# Fitting a nanobody to a DUF4160 protein

A lone tryptophan stands out on the surface studied here, part of a bacterial DUF4160 domain-containing protein. All structures and outcomes below came from computation and remain untested predictions.

Target: MRKKVRGYILQFTSADHGGRHIHVYRDNHELGVFDLEQGPIRGLDEVWSTELREVIEGFIKELNERGFFRT

Starting nanobody: QVQLQESGGGLVQAGGSLRLSCTASGRTSGRRALGWFRQAPGKEREFVATVSVSGRFRDYADSVKGRFTISRDNAKNTVYLQMNSLKPEDTAVYYCAALRTFLTSTTEENAYWGQGTQVTVSS

Predicted complex (target, then binder):
């Protein structure tokens, strides 16, 4: 699943069990990765903001509503 | 399953401090982000703080930044919330949570919840 929100491009990579990632891009470069269990990694923690938290929370809610977190 | 047990709530005067503790147990408890949420009477449960599995990343609601500190001790499988400069507005039942995802907390499918501990801040 891929979506553009407030200038961020969010891409969820579907993987079995844990370690699932949201790749975050802006202005044609990857800012980092949000690990669903660990939070921001690979540089995303360095650019973390209230806006980015809200954007990612909304995307996670949509993934949940679409059944991506069901076993 | 994950089981959570909170402690450390109580009555404190405005400006005071409390430290909440929550011990997580169960099969996957060490692989989950841990967090604190709170609910005042007549209000929806709201986010307070989360800490990553490693303990290296911490996130806070804007209303508590600079006053509250979340931490975890993975050897004890315990999360703490140090609450300083408490205000009457902080009065709530505080819930410990073991989260399936770092941020999301509002659905039963995505979190295990403790039973809560009352914090009351008098003026």
């Amino acid at each position: 699943m891929r979506k553009k929100v407030r200038g961020y491009i969010l891409q969820f990579t579907s993987a079995d069990h844990g370690g699932r990632h949201i790749h975050v891009y802006r202005d044609n470069h990857e800012l980092g990765v949000f690990d669903l269990e660990q939070g921001p990694i690979r540089g995303l923690d360095e650019v973390w903001s209230t806006e980015l938290r809200e954007v990612i929370e909304g995307f996670i809610k949509e993934l949940n509503e679409r059944g991506f977190f069901r076993t | 399953q994950v089981q959570l047990q909170e402690s450390g709530g109580g009555l404190v005067q405005a400006g005071g401090s409390l430290r909440l503790s929550c011990t997580a147990s169960g099969r996957t408890s060490g692989r989950r982000a841990l967090g604190w949420f709170r609910q005042a009477p007549g209000k929806e449960r709201e986010f307070v703080a989360t800490v990553s599995v490693s303990g290296r990343f911490r996130d806070y609601a804007d209303s508590v930044k600079g006053r509250f500190t979340i931490s975890r001790d993975n050897a004890k499988n315990t999360v703490y919330l140090q609450m300083n400069s408490l205000k009457p507005e902080d009065t709530a039942v505080y819930y410990c949570a073991a989260l399936r995802t770092f941020l999301t907390s509002t659905t039963e499918e995505n979190a295990y919840w403790g039973q809560g501990t009352q914090v009351t801040v008098s003026s």

Numbering is sequential along each chain rather than by an antibody scheme. At the start, binder Phe57 in the CDR2 loop and Leu103 in CDR3 both leaned on that tryptophan, Trp48. Each design applied several swaps to the current lead, so no outcome isolated one swap.

## 1. F57W + D59G

Phe57 rested on target Pro40, Asp45 and Trp48, while Asp59 formed a salt bridge with target Arg53. The design ranked worse. No reliable pose emerged, leaving the cause open.

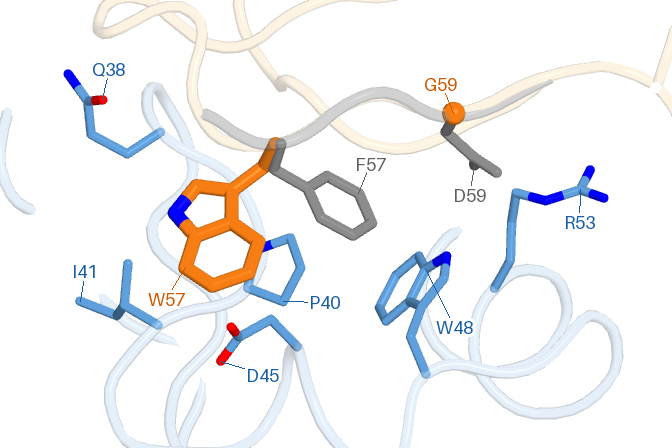
F57W + D59G overlaid on the earlier pose, with old side chains gray, new ones orange and target residues, including Trp48 and Arg53, blue. In every panel, a dashed line is a polar contact in that particular model; the discussion ignores those that don't recur across predictions.

## 2. A33G + F57M + L103G

Ala33 in CDR1 grazed target Glu37, Phe57 covered Trp48, and Leu103 nestled among target Phe34, Trp48 and the helix spanning Arg53 to Ile60. The modelled interaction weakened. Placement was uncertain, but glycine plausibly left leucine's hydrophobic patch unfilled.

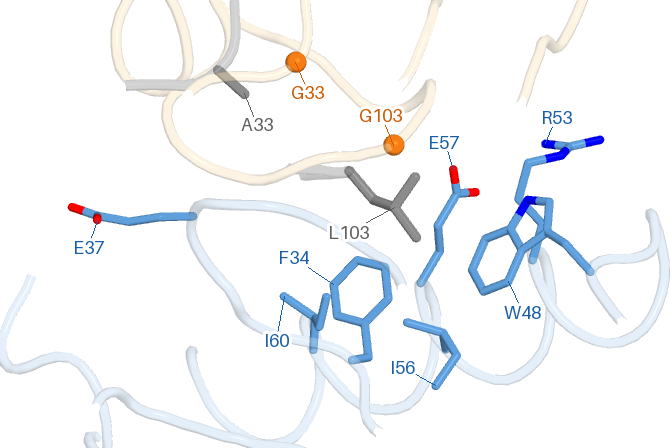
L103G + A33G with target Phe34, Glu37, Trp48 and Ile60.

## 3. A33Y + F57H + D59E + T104K

Ala33 and Thr104 skimmed target Glu37 and Ile60; Phe57 and Asp59 engaged target Trp48 and Arg53. This combination ranked worse, with no dependable contacts to explain why.

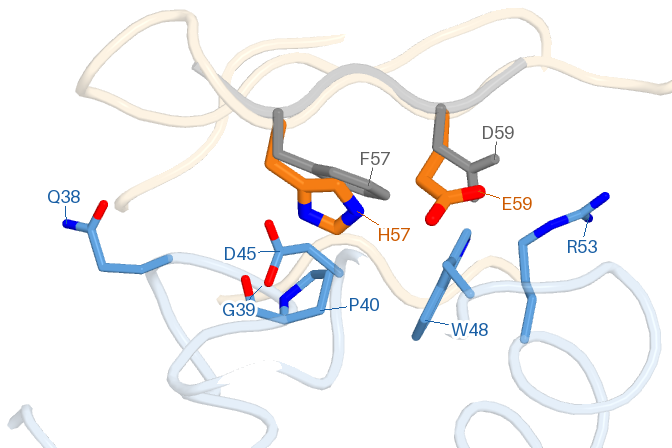
F57H + D59E overlaid on the earlier pose near target Trp48 and Arg53.

## 4. F57I + T101Q

Phe57 lay against target Pro40, Asp45 and Trp48, and Thr101 in CDR3 against Leu36. The modelled interaction strengthened, making this the current lead.

Ile57 kept the same partners, while Gln101 touched the target only lightly. The pose shifted, bringing binder Arg31 onto target Gln38 and binder Arg56 into a salt bridge with Asp45, which may explain the gain.

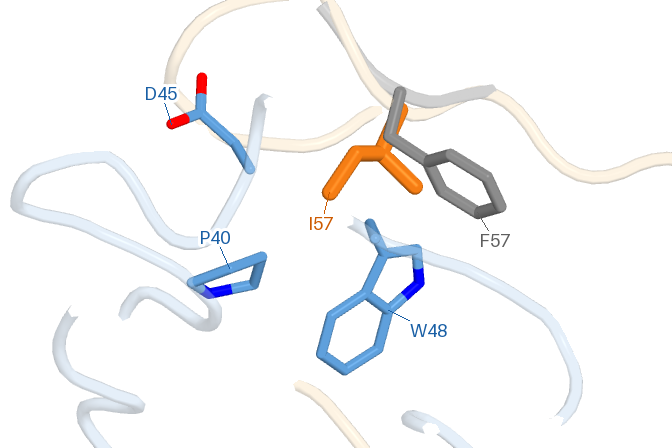
F57I near target Pro40, Asp45 and Trp48, with the old binder overlaid on the new pose.

## 5. F102V + S105Y

In CDR3, Phe102 covered target Phe34, Gln38 to Pro40 and Trp48, and hydrogen-bonded backbone to backbone with Leu36. Ser105 had no steady partner. The design ranked far worse and could not be placed reliably, so neither swap could be singled out.

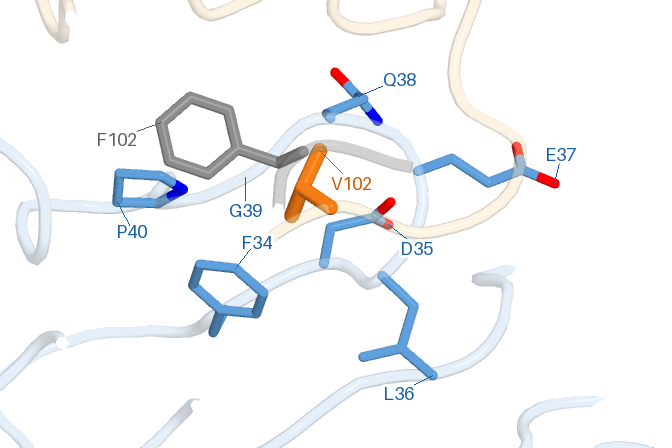
F102V beside target Phe34, Leu36 and Pro40.

## 6. R31D + I57L + L103H

Arg31 touched target Gln38, Ile57 the Trp48 patch, and Leu103 target Phe34, Arg53 and Glu57. The modelled interaction became much weaker. No clear pose resulted; polar histidine may have suited leucine's niche poorly.

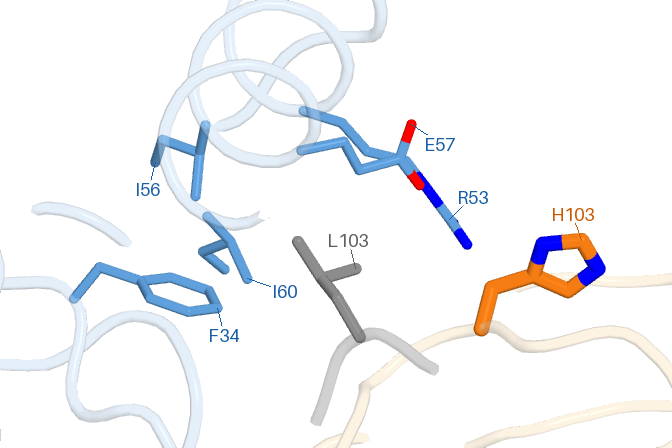
L103H overlaid on the earlier pose near target Phe34, Arg53 and Glu57.

## 7. S54R + I57F

Ser54 in CDR2 brushed target Asp45, which Ile57 contacted along with Pro40 and Trp48. The pair ranked worse.

Phe57 kept those contacts, but Arg54 found no steady partner. The binder shifted and lost packing on target Gln38 and the salt bridge to Asp45, probably outweighing new contacts with target Trp48 and Arg53.

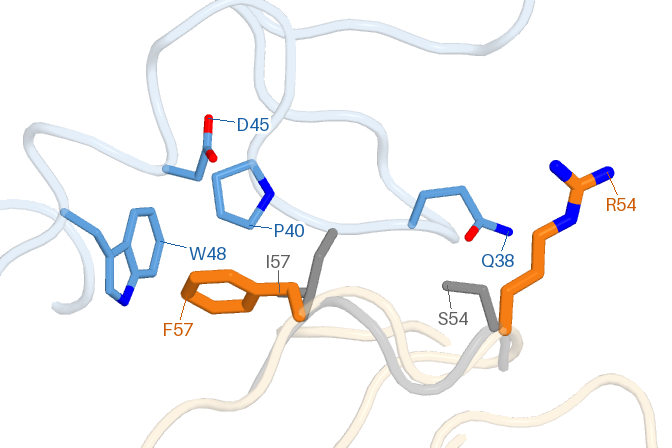
I57F + S54R near target Asp45 and Trp48, with the old binder overlaid on the new pose.

## 8. A33P + I57F + F102V

Ala33 had no steady contact, Ile57 sat on the Trp48 patch, and Phe102 spread across target Phe34, Gln38 to Pro40 and Trp48. This design ranked better and became the current lead.

In a shifted pose, Pro33 met target Glu37, Phe57 covered Gly39, Pro40 and Trp48, and Val102 retained Phe34 and the backbone bond to Leu36. Binder Val53 and Ser54 gained backbone hydrogen bonds to target Glu37 and Gln38. Perhaps the smaller valine let CDR2 approach, but both F102V and I57F had appeared in losing designs, so context evidently mattered.

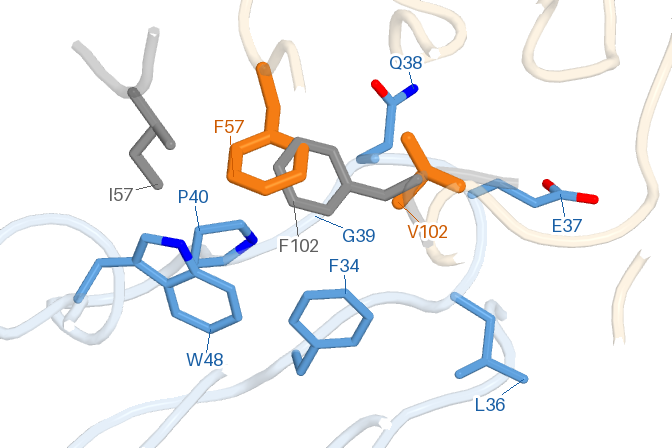
F102V + I57F with target Phe34, Leu36, Pro40 and Trp48.

## 9. D59W + S105R

Asp59 paired with target Arg53, and Ser105 hydrogen-bonded to target Glu57. The modelled interaction got weaker.

Trp59 replaced a salt bridge with packing. Arg105 bridged to Glu57 but also approached target Arg53, where repulsion may have offset the benefit.

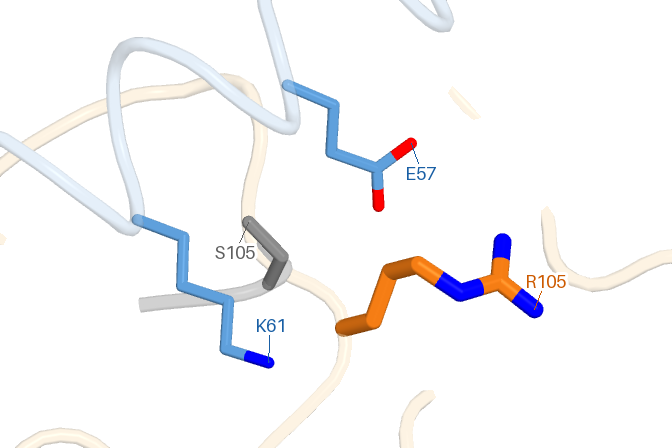
S105R beside target Glu57 and Lys61.

## 10. R31L + S52T + F57Y + E109D

Ser52 rested on target Gln38 and Phe57 on the Trp48 patch; Arg31 and Glu109 grazed target Glu37 and Asn64. The result ranked far worse.

Tyr57 and Asp109 added hydrogen bonds to Trp48 and Asn64, but CDR2 lost its bonds to Glu37 and Gln38. Those probably mattered more, since backbone bonds help hold a loop in register.

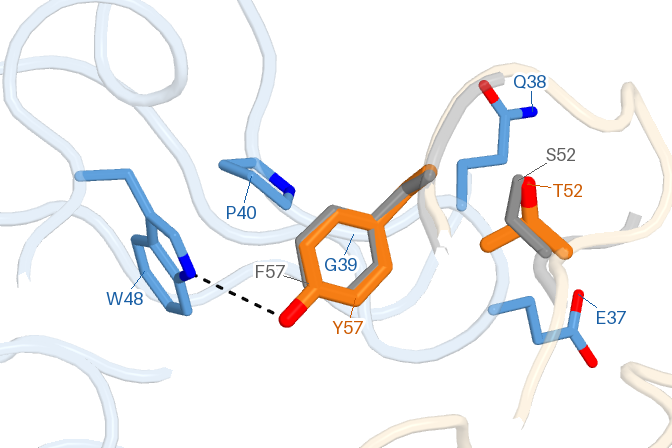
F57Y + S52T with target Glu37, Gln38 and Trp48.

## 11. S52R + N110F

Ser52 sat against target Gln38, and Asn110 in CDR3 just reached target Phe69. The modelled interaction weakened sharply. The pose was unresolved, though arginine may have been too long for the space beside Gln38.

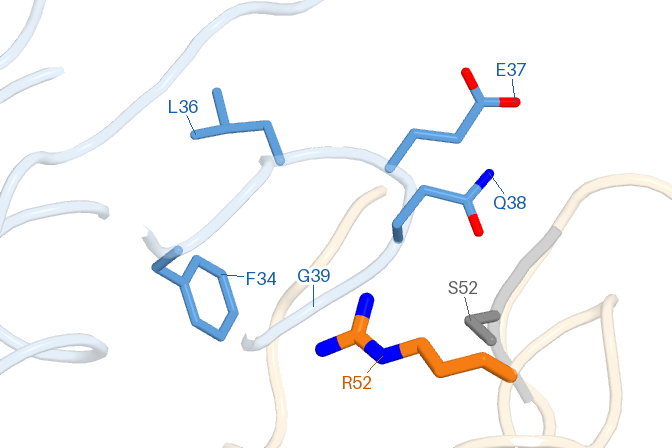
S52R near target Glu37, Gln38 and Gly39.

## 12. S54Y + F57Y + L103F + S105T

Ser54 and Ser105 hydrogen-bonded to target Gln38 and Glu57; Phe57 covered Trp48, and Leu103 touched Phe34 and Ile60. This set ranked worse.

Tyr57 kept its predecessor's partners and Phe103 reached more of the helix. Both serines' hydrogen bonds gave way to simple packing, a likely cost.

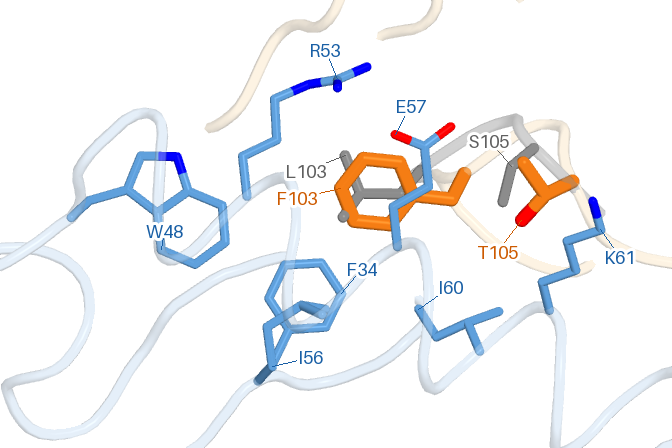
L103F + S105T with target Phe34, Glu57 and Ile60.

## 13. V53T + D59P

Val53 lay on target Glu37 and Gln38, and Asp59 formed its salt bridge with target Arg53. The modelled interaction grew stronger, and both swaps entered the current lead.

Thr53 kept the backbone bond to Glu37, while Pro59 gave up the bridge. Binder Phe57 now reached target Phe34, and Leu103 reached Glu57, so better packing may have compensated.

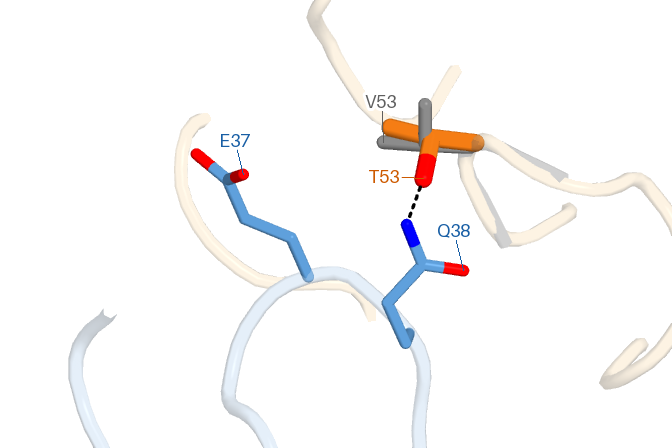
V53T beside target Glu37 and Gln38.

## 14. L103Y + N110Y

Leu103 contacted target Phe34, Arg53, Glu57 and Ile60, while Asn110 touched Thr71. The design ranked far worse.

Tyr103 remained against the helix and Tyr110 met target Phe69, but binder Thr53 lost its backbone bond to Glu37. Added bulk in CDR3 may have unsettled CDR2.

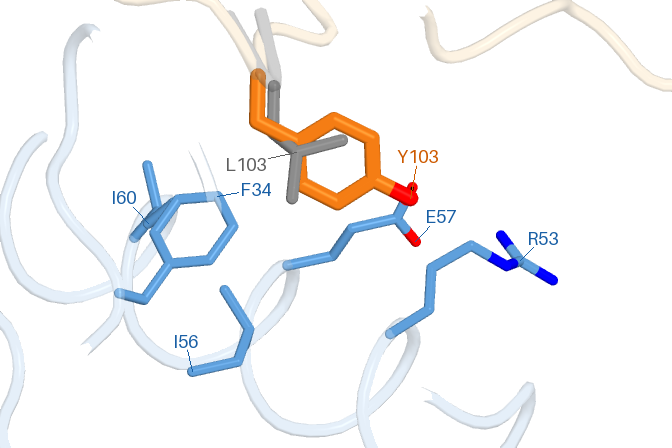
L103Y among target Phe34, Ile56, Glu57 and Ile60.

## 15. F57Y + L103F + T106V + E109Y

Phe57 and Leu103 shared target Phe34, Thr106 touched Lys61, and Glu109 skimmed Phe69 and Thr71. A much weaker modelled interaction followed.

Tyr57 held its contacts, Val106 found target Ile60, Asn64 and Phe69, and Tyr109 had no steady partner. Phe103 retained only Glu57, suggesting that the ring fitted poorly here.

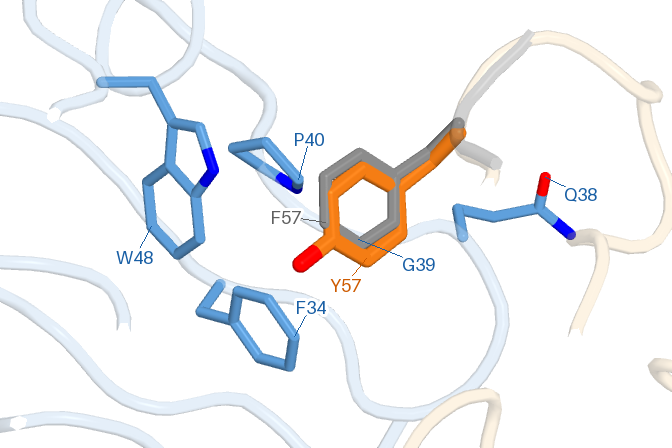
F57Y with target Phe34, Pro40 and Trp48.

## 16. V102F + N110Y

Val102 bonded to the backbone of target Leu36 and leaned on Glu37; Asn110 touched Thr71. The pair ranked far worse, without a trustworthy pose. The original phenylalanine may no longer have fitted the rearranged interface, although N110Y could equally have been responsible.

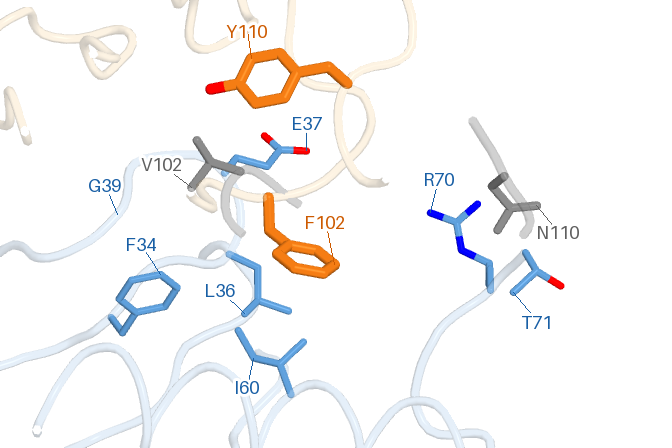
V102F + N110Y near target Leu36, Glu37 and Thr71.

## 17. S52N + T53R + S54N + T106S

Ser52 touched target Gln38, Thr53 bonded to Glu37's backbone, Ser54 lacked a steady partner, and Thr106 met target Lys61. The design ranked better and took over as the current lead.

Asn52 hydrogen-bonded to Gln38's backbone, and binder Arg100 gained a salt bridge with Glu37. These gains probably outweighed the lost backbone bond at binder position 53. Binder Arg53 and Asn54 only grazed Gln38, and Ser106 made no lasting contact.

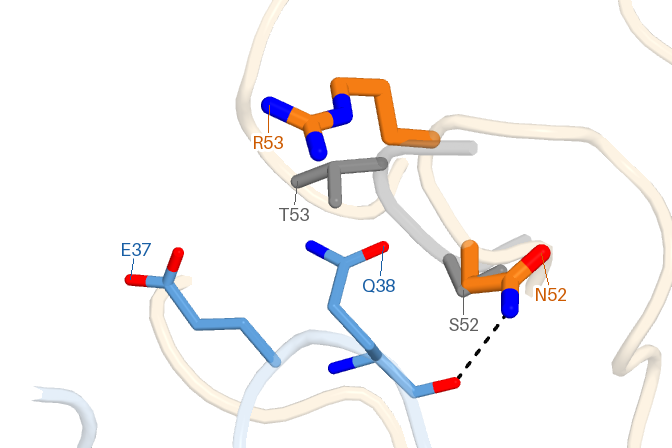
S52N + T53R beside target Glu37 and Gln38.

## 18. N52S + V102G + N110Y

Asn52, Val102 and Asn110 hydrogen-bonded to the target backbone at Gln38, Leu36 and Phe69, respectively. The modelled interaction got far weaker. No pose was convincing; removing both amides and loosening CDR3 with glycine may have undermined these anchors.

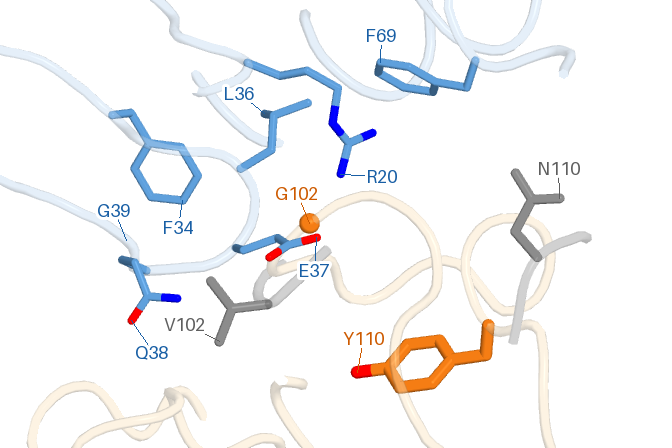
V102G + N110Y overlaid on the earlier pose near target Leu36 and Phe69.

## 19. R53Q + V102K + L103V + N110S

Binder Arg53 brushed target Gln38, Val102 and Asn110 bonded to Leu36 and Phe69, and Leu103 lay against target Phe34, Trp48 and the helix. This design ranked far worse. Its placement was doubtful, but adding a charge beside a shortened hydrophobic side chain could have spoiled the central packing.

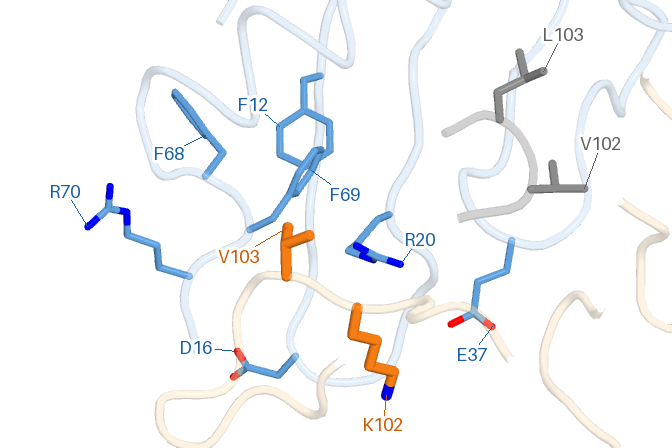
L103V + V102K overlaid on the earlier pose, with target Arg20, Glu37 and Phe69.

## What this target wants from a binder

Design 17 was the best overall and ranked far better than the start. It carried A33P + S52N + V53R + S54N + D59P + T101Q + F102V + T106S, and its interface was predicted with confidence.

Final nanobody: QVQLQESGGGLVQAGGSLRLSCTASGRTSGRRPLGWFRQAPGKEREFVATVNRNGRFRPYADSVKGRFTISRDNAKNTVYLQMNSLKPEDTAVYYCAALRQVLTSSTEENAYWGQGTQVTVSS

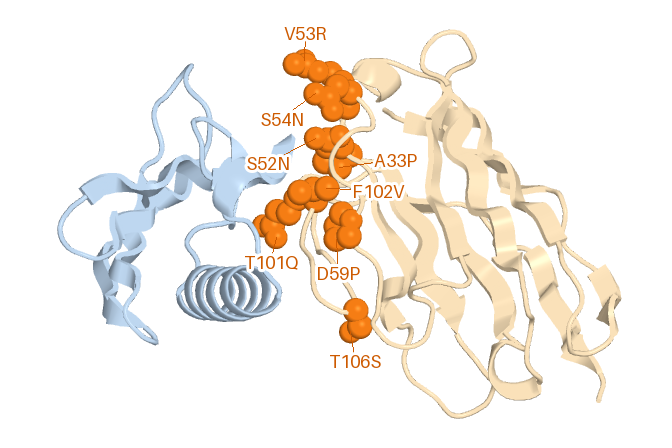
The final complex, with the target pale blue, the binder pale orange and side chains changed from the start as orange spheres.

The predictions favor a hydrophobic centre, with binder Phe57 and Leu103 sharing target Phe34 and Trp48. Beside it, they favor compact side chains, Pro33 and Val102, against target Glu37, with Val102 bonding to the backbone of Leu36. At the rim, they favor amides at binder positions 52 and 110 that reach the target backbone at Gln38 and Phe69, and a positive Arg100 paired with Glu37.

They argue against replacing binder Leu103 or Asn110, placing tyrosine at 57, or giving up CDR2's hydrogen bonds to target Glu37 and Gln38 without a substitute there. Because the swaps always came in groups, these are patterns across designs, and any one swap may fare differently in another pose.